Shaping a nanobody against a Nostoc phage protein

A histidine sits at the end of a helix in our target, a phage protein from an unclassified Nostoc. Around it, the site takes in the aromatic face of that helix, a nearby strand and a loop rich in charged residues. Every structure here is computed, and every effect on binding comes from scoring a predicted interface, with nothing measured.

The target, possibly one domain of the protein: MKIPNQLEFKGNTIEAHENHKGFEIIVTYYQPDPYDVGSYIYYIRNSSLELVVDSYKDRSYGEESLEKALNYARFTIENHLIEY

The starting nanobody: EVQLQASGGGFVQPGGSLRLSCAASGYSVSDFDVGWFRQAPGKEREFVSAIGYGSSGKTYYADSVKGRFTISRDNSKNTVYLQMNSLRAEDTATYYCAPYIPGLPPGTRLKEGYWGQGTQVTVSS

Residues are numbered sequentially along each chain, without an antibody numbering scheme. All edits are in the binder, and each mutant is made from and compared with the incumbent, the best design so far.

1. What happens with Y27→Q in CDR1 and Y53→I in CDR2? Computed binding goes down sharply, and the mutant cannot be placed with confidence. Y27 lies against the target's F75 and hydrogen-bonds to N79, while Y53 touches the target's Y72 and hydrogen-bonds to E63. Removing both rings may strip away too much support, though we cannot divide the blame.

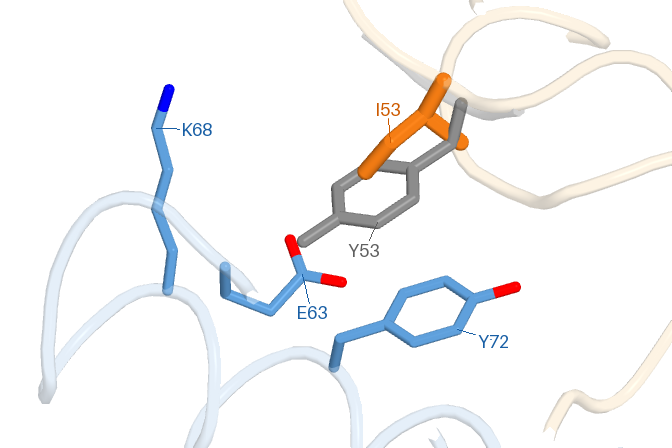
Y53→I laid onto the earlier pose near the target's E63, K68 and Y72, with the old side chain gray, the new one orange and target residues blue. In every panel, a dashed line is a polar contact in that particular model; the text counts only contacts that most of the models share.

2. How does P105→Y in CDR3 fare? It outperforms the start in silico and becomes the incumbent. Proline touches only the target's V52, whereas tyrosine spreads over L51, V52, V53 and K57 and forms a backbone hydrogen bond with V52. Both the larger surface and a backbone NH, which proline lacks, plausibly help. Nearby, the binder's G103 takes over from P102 in bonding to the target's D54 backbone.

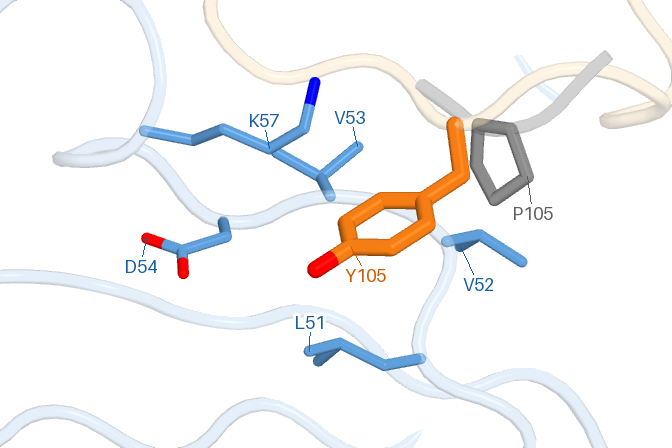
P105→Y beside the target's L51, V52, V53, D54 and K57.

3. And L104→W, next door? Computed binding falls steeply, leaving no reliable pose. The leucine only grazes the target, around V52, V53 and L81. Light contact need not mean spare room, and the bulky indole probably crowds the site or distorts the loop.

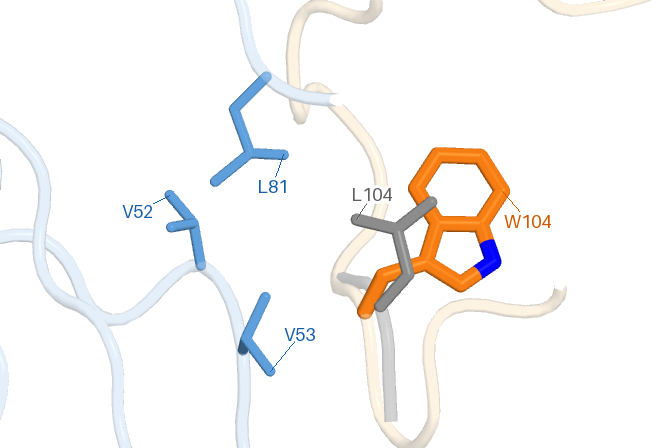
L104→W near the target's V52, V53 and L81.

4. What about Y27→L with Y105→M? Computed binding stays about level, and the incumbent stands. L27 keeps the target's F75 but loses N79. M105 gives up the target's V53 and K57, yet holds L51, V52 and the backbone bond. Aromatic rings thus seem dispensable at these positions, at least when replaced together by these hydrophobic side chains.

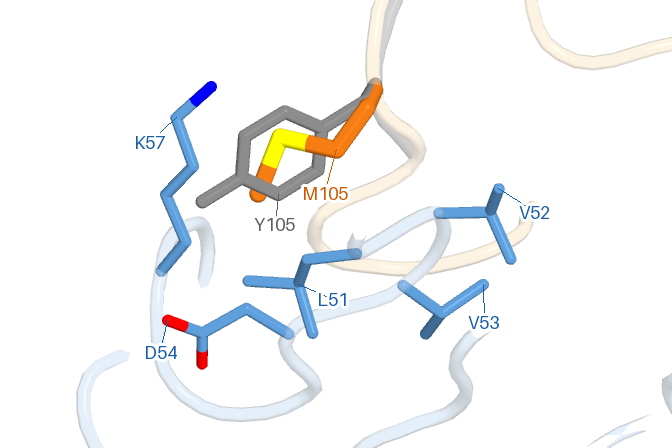
Y105→M beside the target's L51, V52, V53, D54 and K57.

5. What if D33→S in CDR1 accompanies L104→W? The mutant underperforms badly in silico, with no trustworthy placement. Serine cannot reproduce the salt bridge from D33 to the target's R59. But W104 has the same effect alone, so we learn little about position 33.

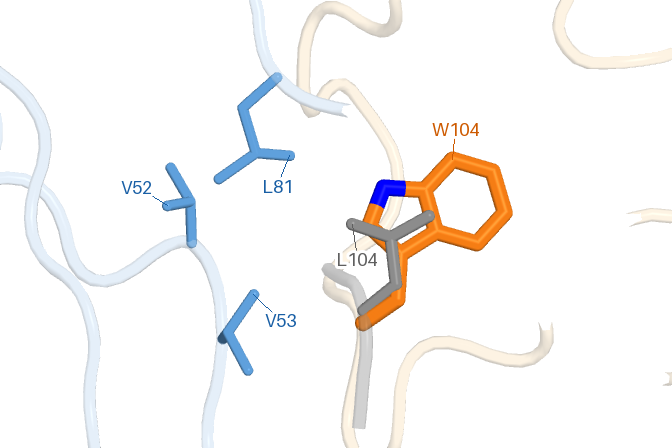
L104→W with the target's V52, V53 and L81.

6. Where do Y105→F and T108→S, both in CDR3, take us? Computed binding goes down. F105 keeps the tyrosine's contacts and adds the target's D54, while S108, lacking threonine's methyl group, barely reaches the target's V52. That lost packing is a reasonable suspect, but the missing tyrosine hydroxyl could also matter.

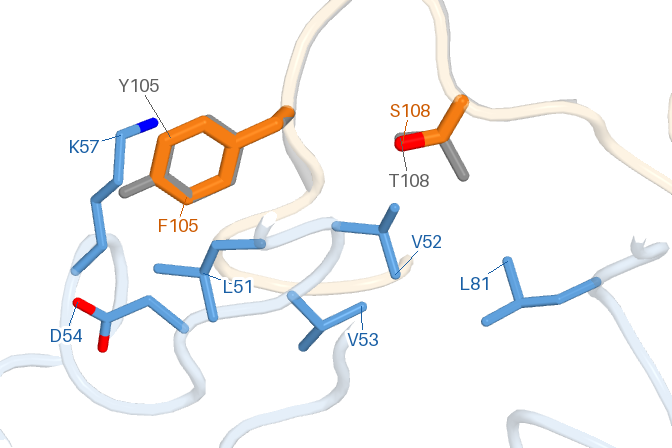
Y105→F and T108→S near the target's L51, V52, V53, D54, K57 and L81.

7. How does P99→Y, at the base of CDR3, compare? It underperforms the incumbent in silico. Either residue rests on the target's histidine, H80, so the larger ring finds no new partner. Elsewhere, the binder's Y27 loses the target's N79 as K111 gains I82. Proline's rigidity may help set the loop's course.

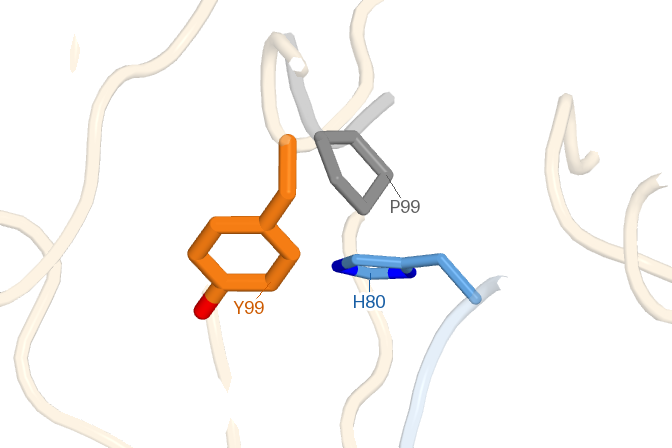
P99→Y beside the target's H80.

8. What does F32→I do in CDR1? Down goes computed binding. Phenylalanine spans the target's Y72 and F75 on the helix, whereas isoleucine reaches only F75, and the binder's Y27 also slips off N79. A short, branched side chain seems unable to cover this aromatic patch.

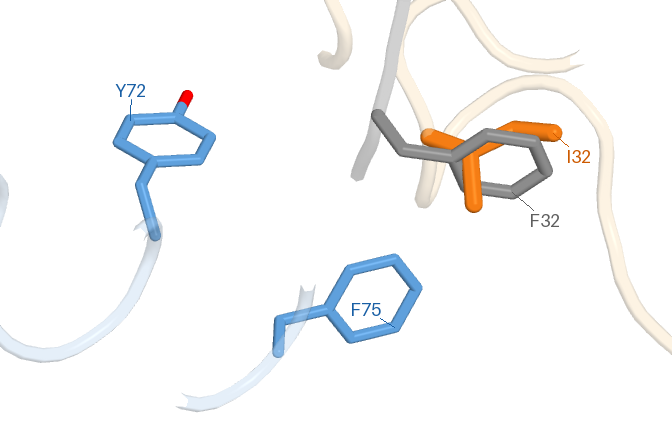
F32→I beside the target's Y72 and F75.

9. How much difference does G103→A in CDR3 make? Computed binding drops a long way, and no dependable pose emerges. The backbone of G103 hydrogen-bonds to the target's D54 and D58. So close an approach may leave no room for a methyl group, or may require backbone angles that glycine adopts most easily.

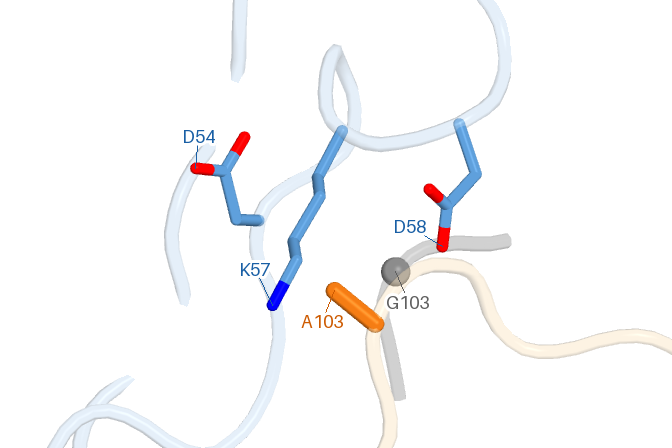
G103→A near the target's D54, K57 and D58.

10. What comes of D33→A with T108→A? In silico, the pair underperforms. A33 retains the backbone hydrogen bond to the target's Y72 but loses the salt bridge to R59, and the neighboring F32 no longer packs on Y72. A108 still touches the target's V52. The contacts point toward position 33, although neither edit is tested alone.

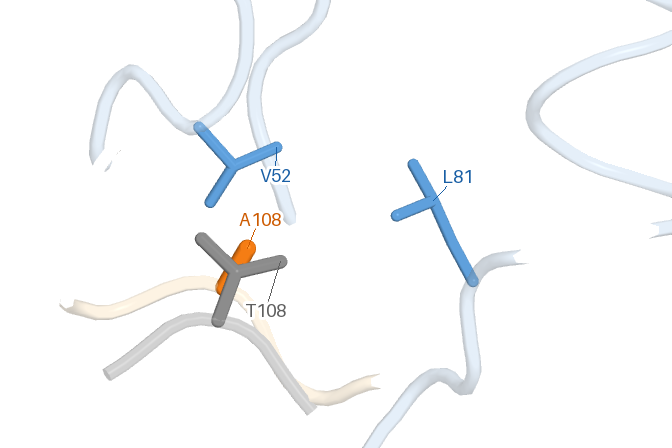
T108→A near the target's V52 and L81.

11. And L110→M, further along CDR3? Computed binding goes down. Leucine only brushes the target's H80, L81 and I82, while methionine settles against H80 and L81. The contacts do not explain the loss, a reminder that closer packing need not improve a prediction.

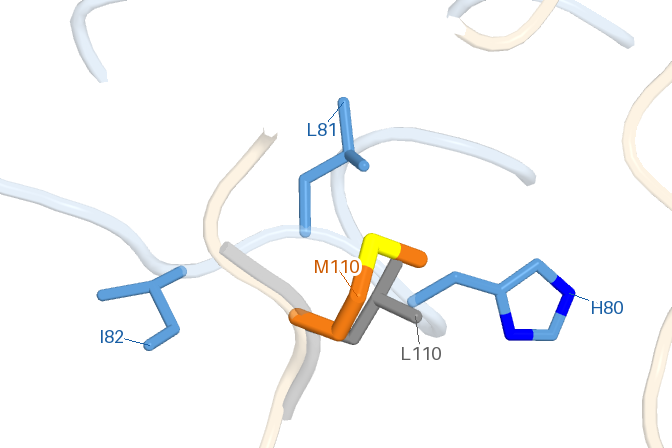
L110→M beside the target's H80, L81 and I82.

12. What follows from P102→R in CDR3? Computed binding goes up, and this mutant is the new incumbent. Proline rests on the target's R59; arginine instead lies along Y61, hydrogen-bonds to its backbone and forms a salt bridge with E63. A long, positive side chain appears to suit this spot, enough to offset losing the bonds from the binder's D33, Y60 and G103 to the target's R59, Y61 and D58, respectively.

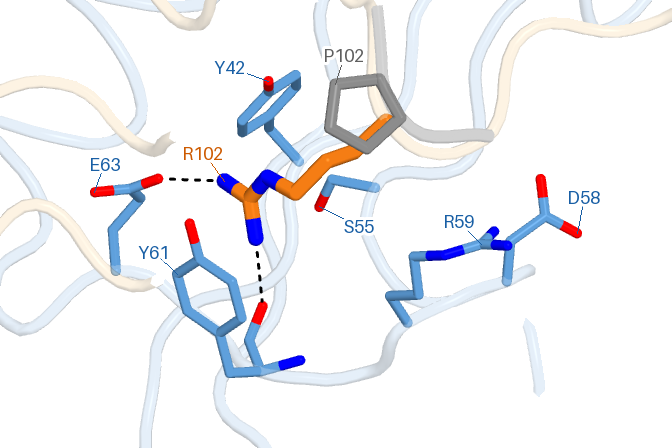
P102→R among the target's Y42, S55, D58, R59, Y61 and E63.

13. How is F32→Y received? The mutant underperforms in silico. Both rings pack on the target's Y72 and F75, so the contacts offer no explanation. Perhaps the added hydroxyl is partly buried without a hydrogen-bonding partner.

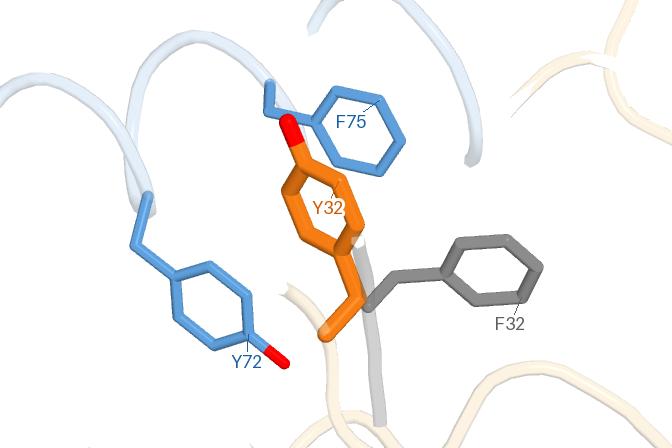
F32→Y beside the target's Y72 and F75.

14. Suppose we combine R102→P with T108→V? Computed binding declines. Proline returns to the target's R59 and the bonds lost in trial 12 reappear, but the arginine's links to Y61 and E63 vanish. V108 touches the target's V52 much as threonine does. The result fits a preference for arginine at 102, though valine may contribute.

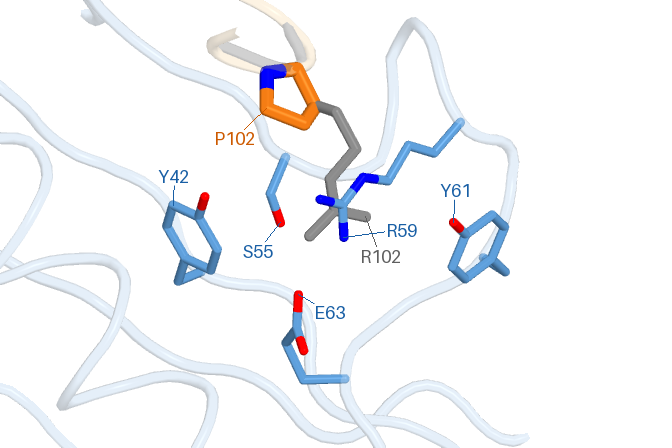
R102→P among the target's Y42, S55, R59, Y61 and E63.

15. What do G103→P and Y105→H do together? They underperform by a wide margin in silico, and the complex has no convincing pose. Proline removes the NH and flexibility of the glycine that pairs with the target's D54, while histidine brings a more polar ring to L51 and V52. Since even alanine is poorly tolerated at 103, proline is the likelier cause.

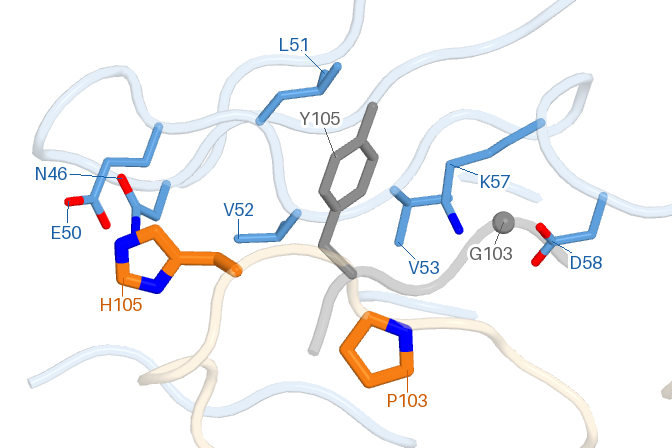
G103→P and Y105→H laid onto the earlier pose near the target's L51, V52, V53, K57 and D58.

16. What about Y114→T, at the end of CDR3? Computed binding goes down heavily. Tyrosine packs against the target's H80, whereas threonine only skims N79. The damage spreads: the binder's I101 loses the target's V53 and T76, and F32 loses Y72. The ring on the histidine probably helps seat the whole loop.

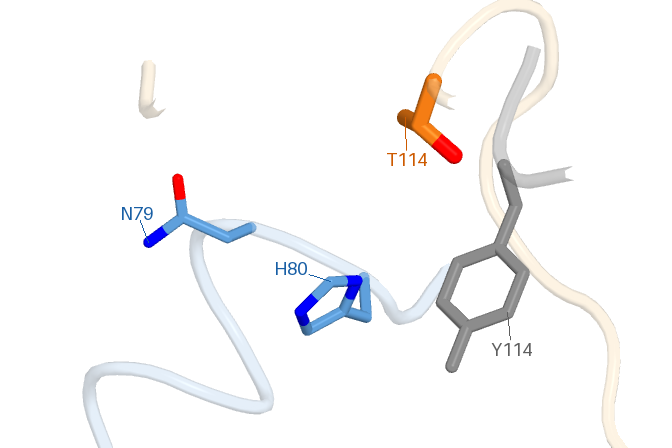
Y114→T near the target's N79 and H80.

17. How does Y53→F compare? It underperforms in silico. Phenylalanine stays on the target's Y72 but loses both the packing and the hydrogen bond with E63. Only a hydroxyl has been removed, which suggests that its bond to the carboxylate is valuable.

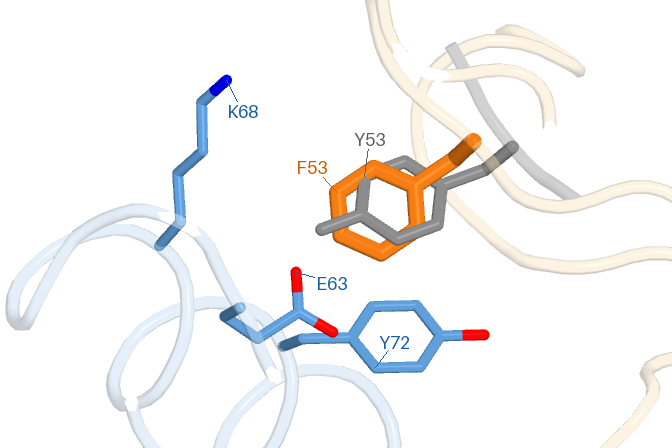
Y53→F near the target's E63, K68 and Y72.

18. What is the effect of R109→K in CDR3? Computed binding hardly moves, so the incumbent stays. Lysine gives up arginine's hydrogen bond to the target's Y84, but still packs there, touches I82 and keeps the backbone bond to I82. That backbone pairing seems to matter more than which long, positive side chain is present.

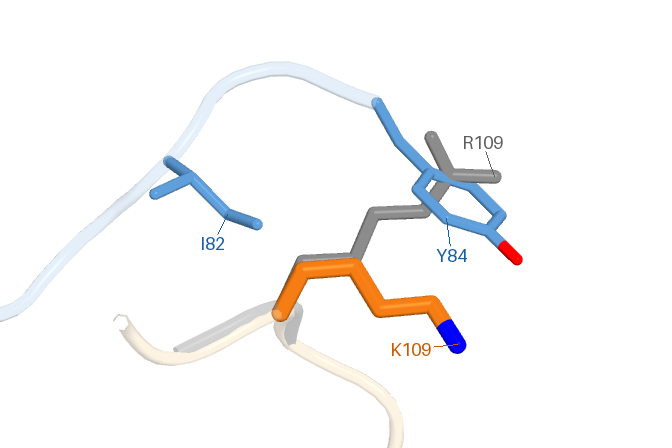
R109→K beside the target's I82 and Y84.

19. And D31→S in CDR1 with Y100→W in CDR3? The mutant outperforms the incumbent in silico and replaces it. Position 31 barely meets the target's Y72 before or after, and W100 trades tyrosine's hydrogen bond to the target's R59 for a faint touch on S60. The gains lie elsewhere: the binder's D33 now bonds to the target's Y61, and framework residue Y60 packs on the target's S60 and bonds to its backbone. The benefit may be indirect, and neither edit can claim it alone.

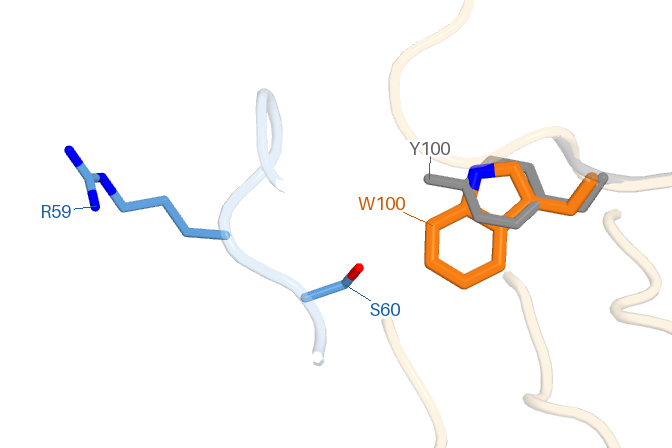
Y100→W near the target's R59 and S60.

This mutant is the best design overall. It carries D31→S, Y100→W, P102→R and P105→Y, has a confidently predicted interface and far outperforms the start in silico.

Its sequence: EVQLQASGGGFVQPGGSLRLSCAASGYSVSSFDVGWFRQAPGKEREFVSAIGYGSSGKTYYADSVKGRFTISRDNSKNTVYLQMNSLRAEDTATYYCAPWIRGLYPGTRLKEGYWGQGTQVTVSS

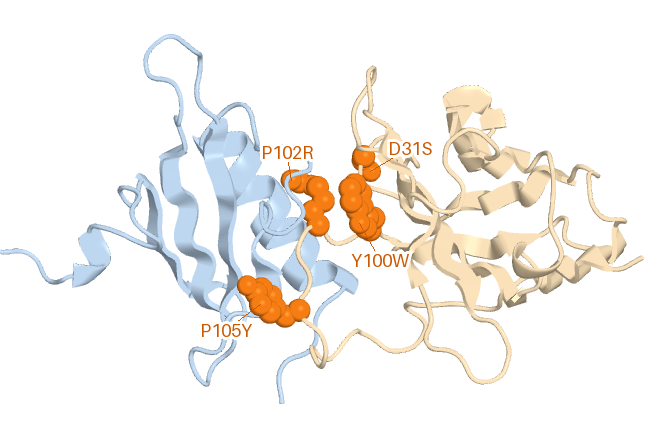
The whole final complex, with the target pale blue, the binder pale orange and side chains that differ from the start as orange spheres.

So what does this target want? The predictions favor a CDR3 that pairs backbone to backbone with it: G103 with the target's D54, position 105 with V52, 109 with I82 and K111 with H80. Position 103 is best left as glycine. Position 105 suits a sizable, largely hydrophobic side chain such as tyrosine, and 109 accepts arginine or lysine.

Along the target's helix, they favor the binder's Y114 and P99 against H80, I101 reaching T76 and V53, and phenylalanine at 32 across Y72 and F75. The target's E63 is best met by arginine at 102 and the hydroxyl of Y53. S31 and W100 are supported only as a pair.

The predictions argue against tryptophan at 104, methionine at 110, tyrosine at 99, isoleucine or tyrosine at 32, and above all against enlarging G103 or trading the ring at 114 for a small side chain like threonine.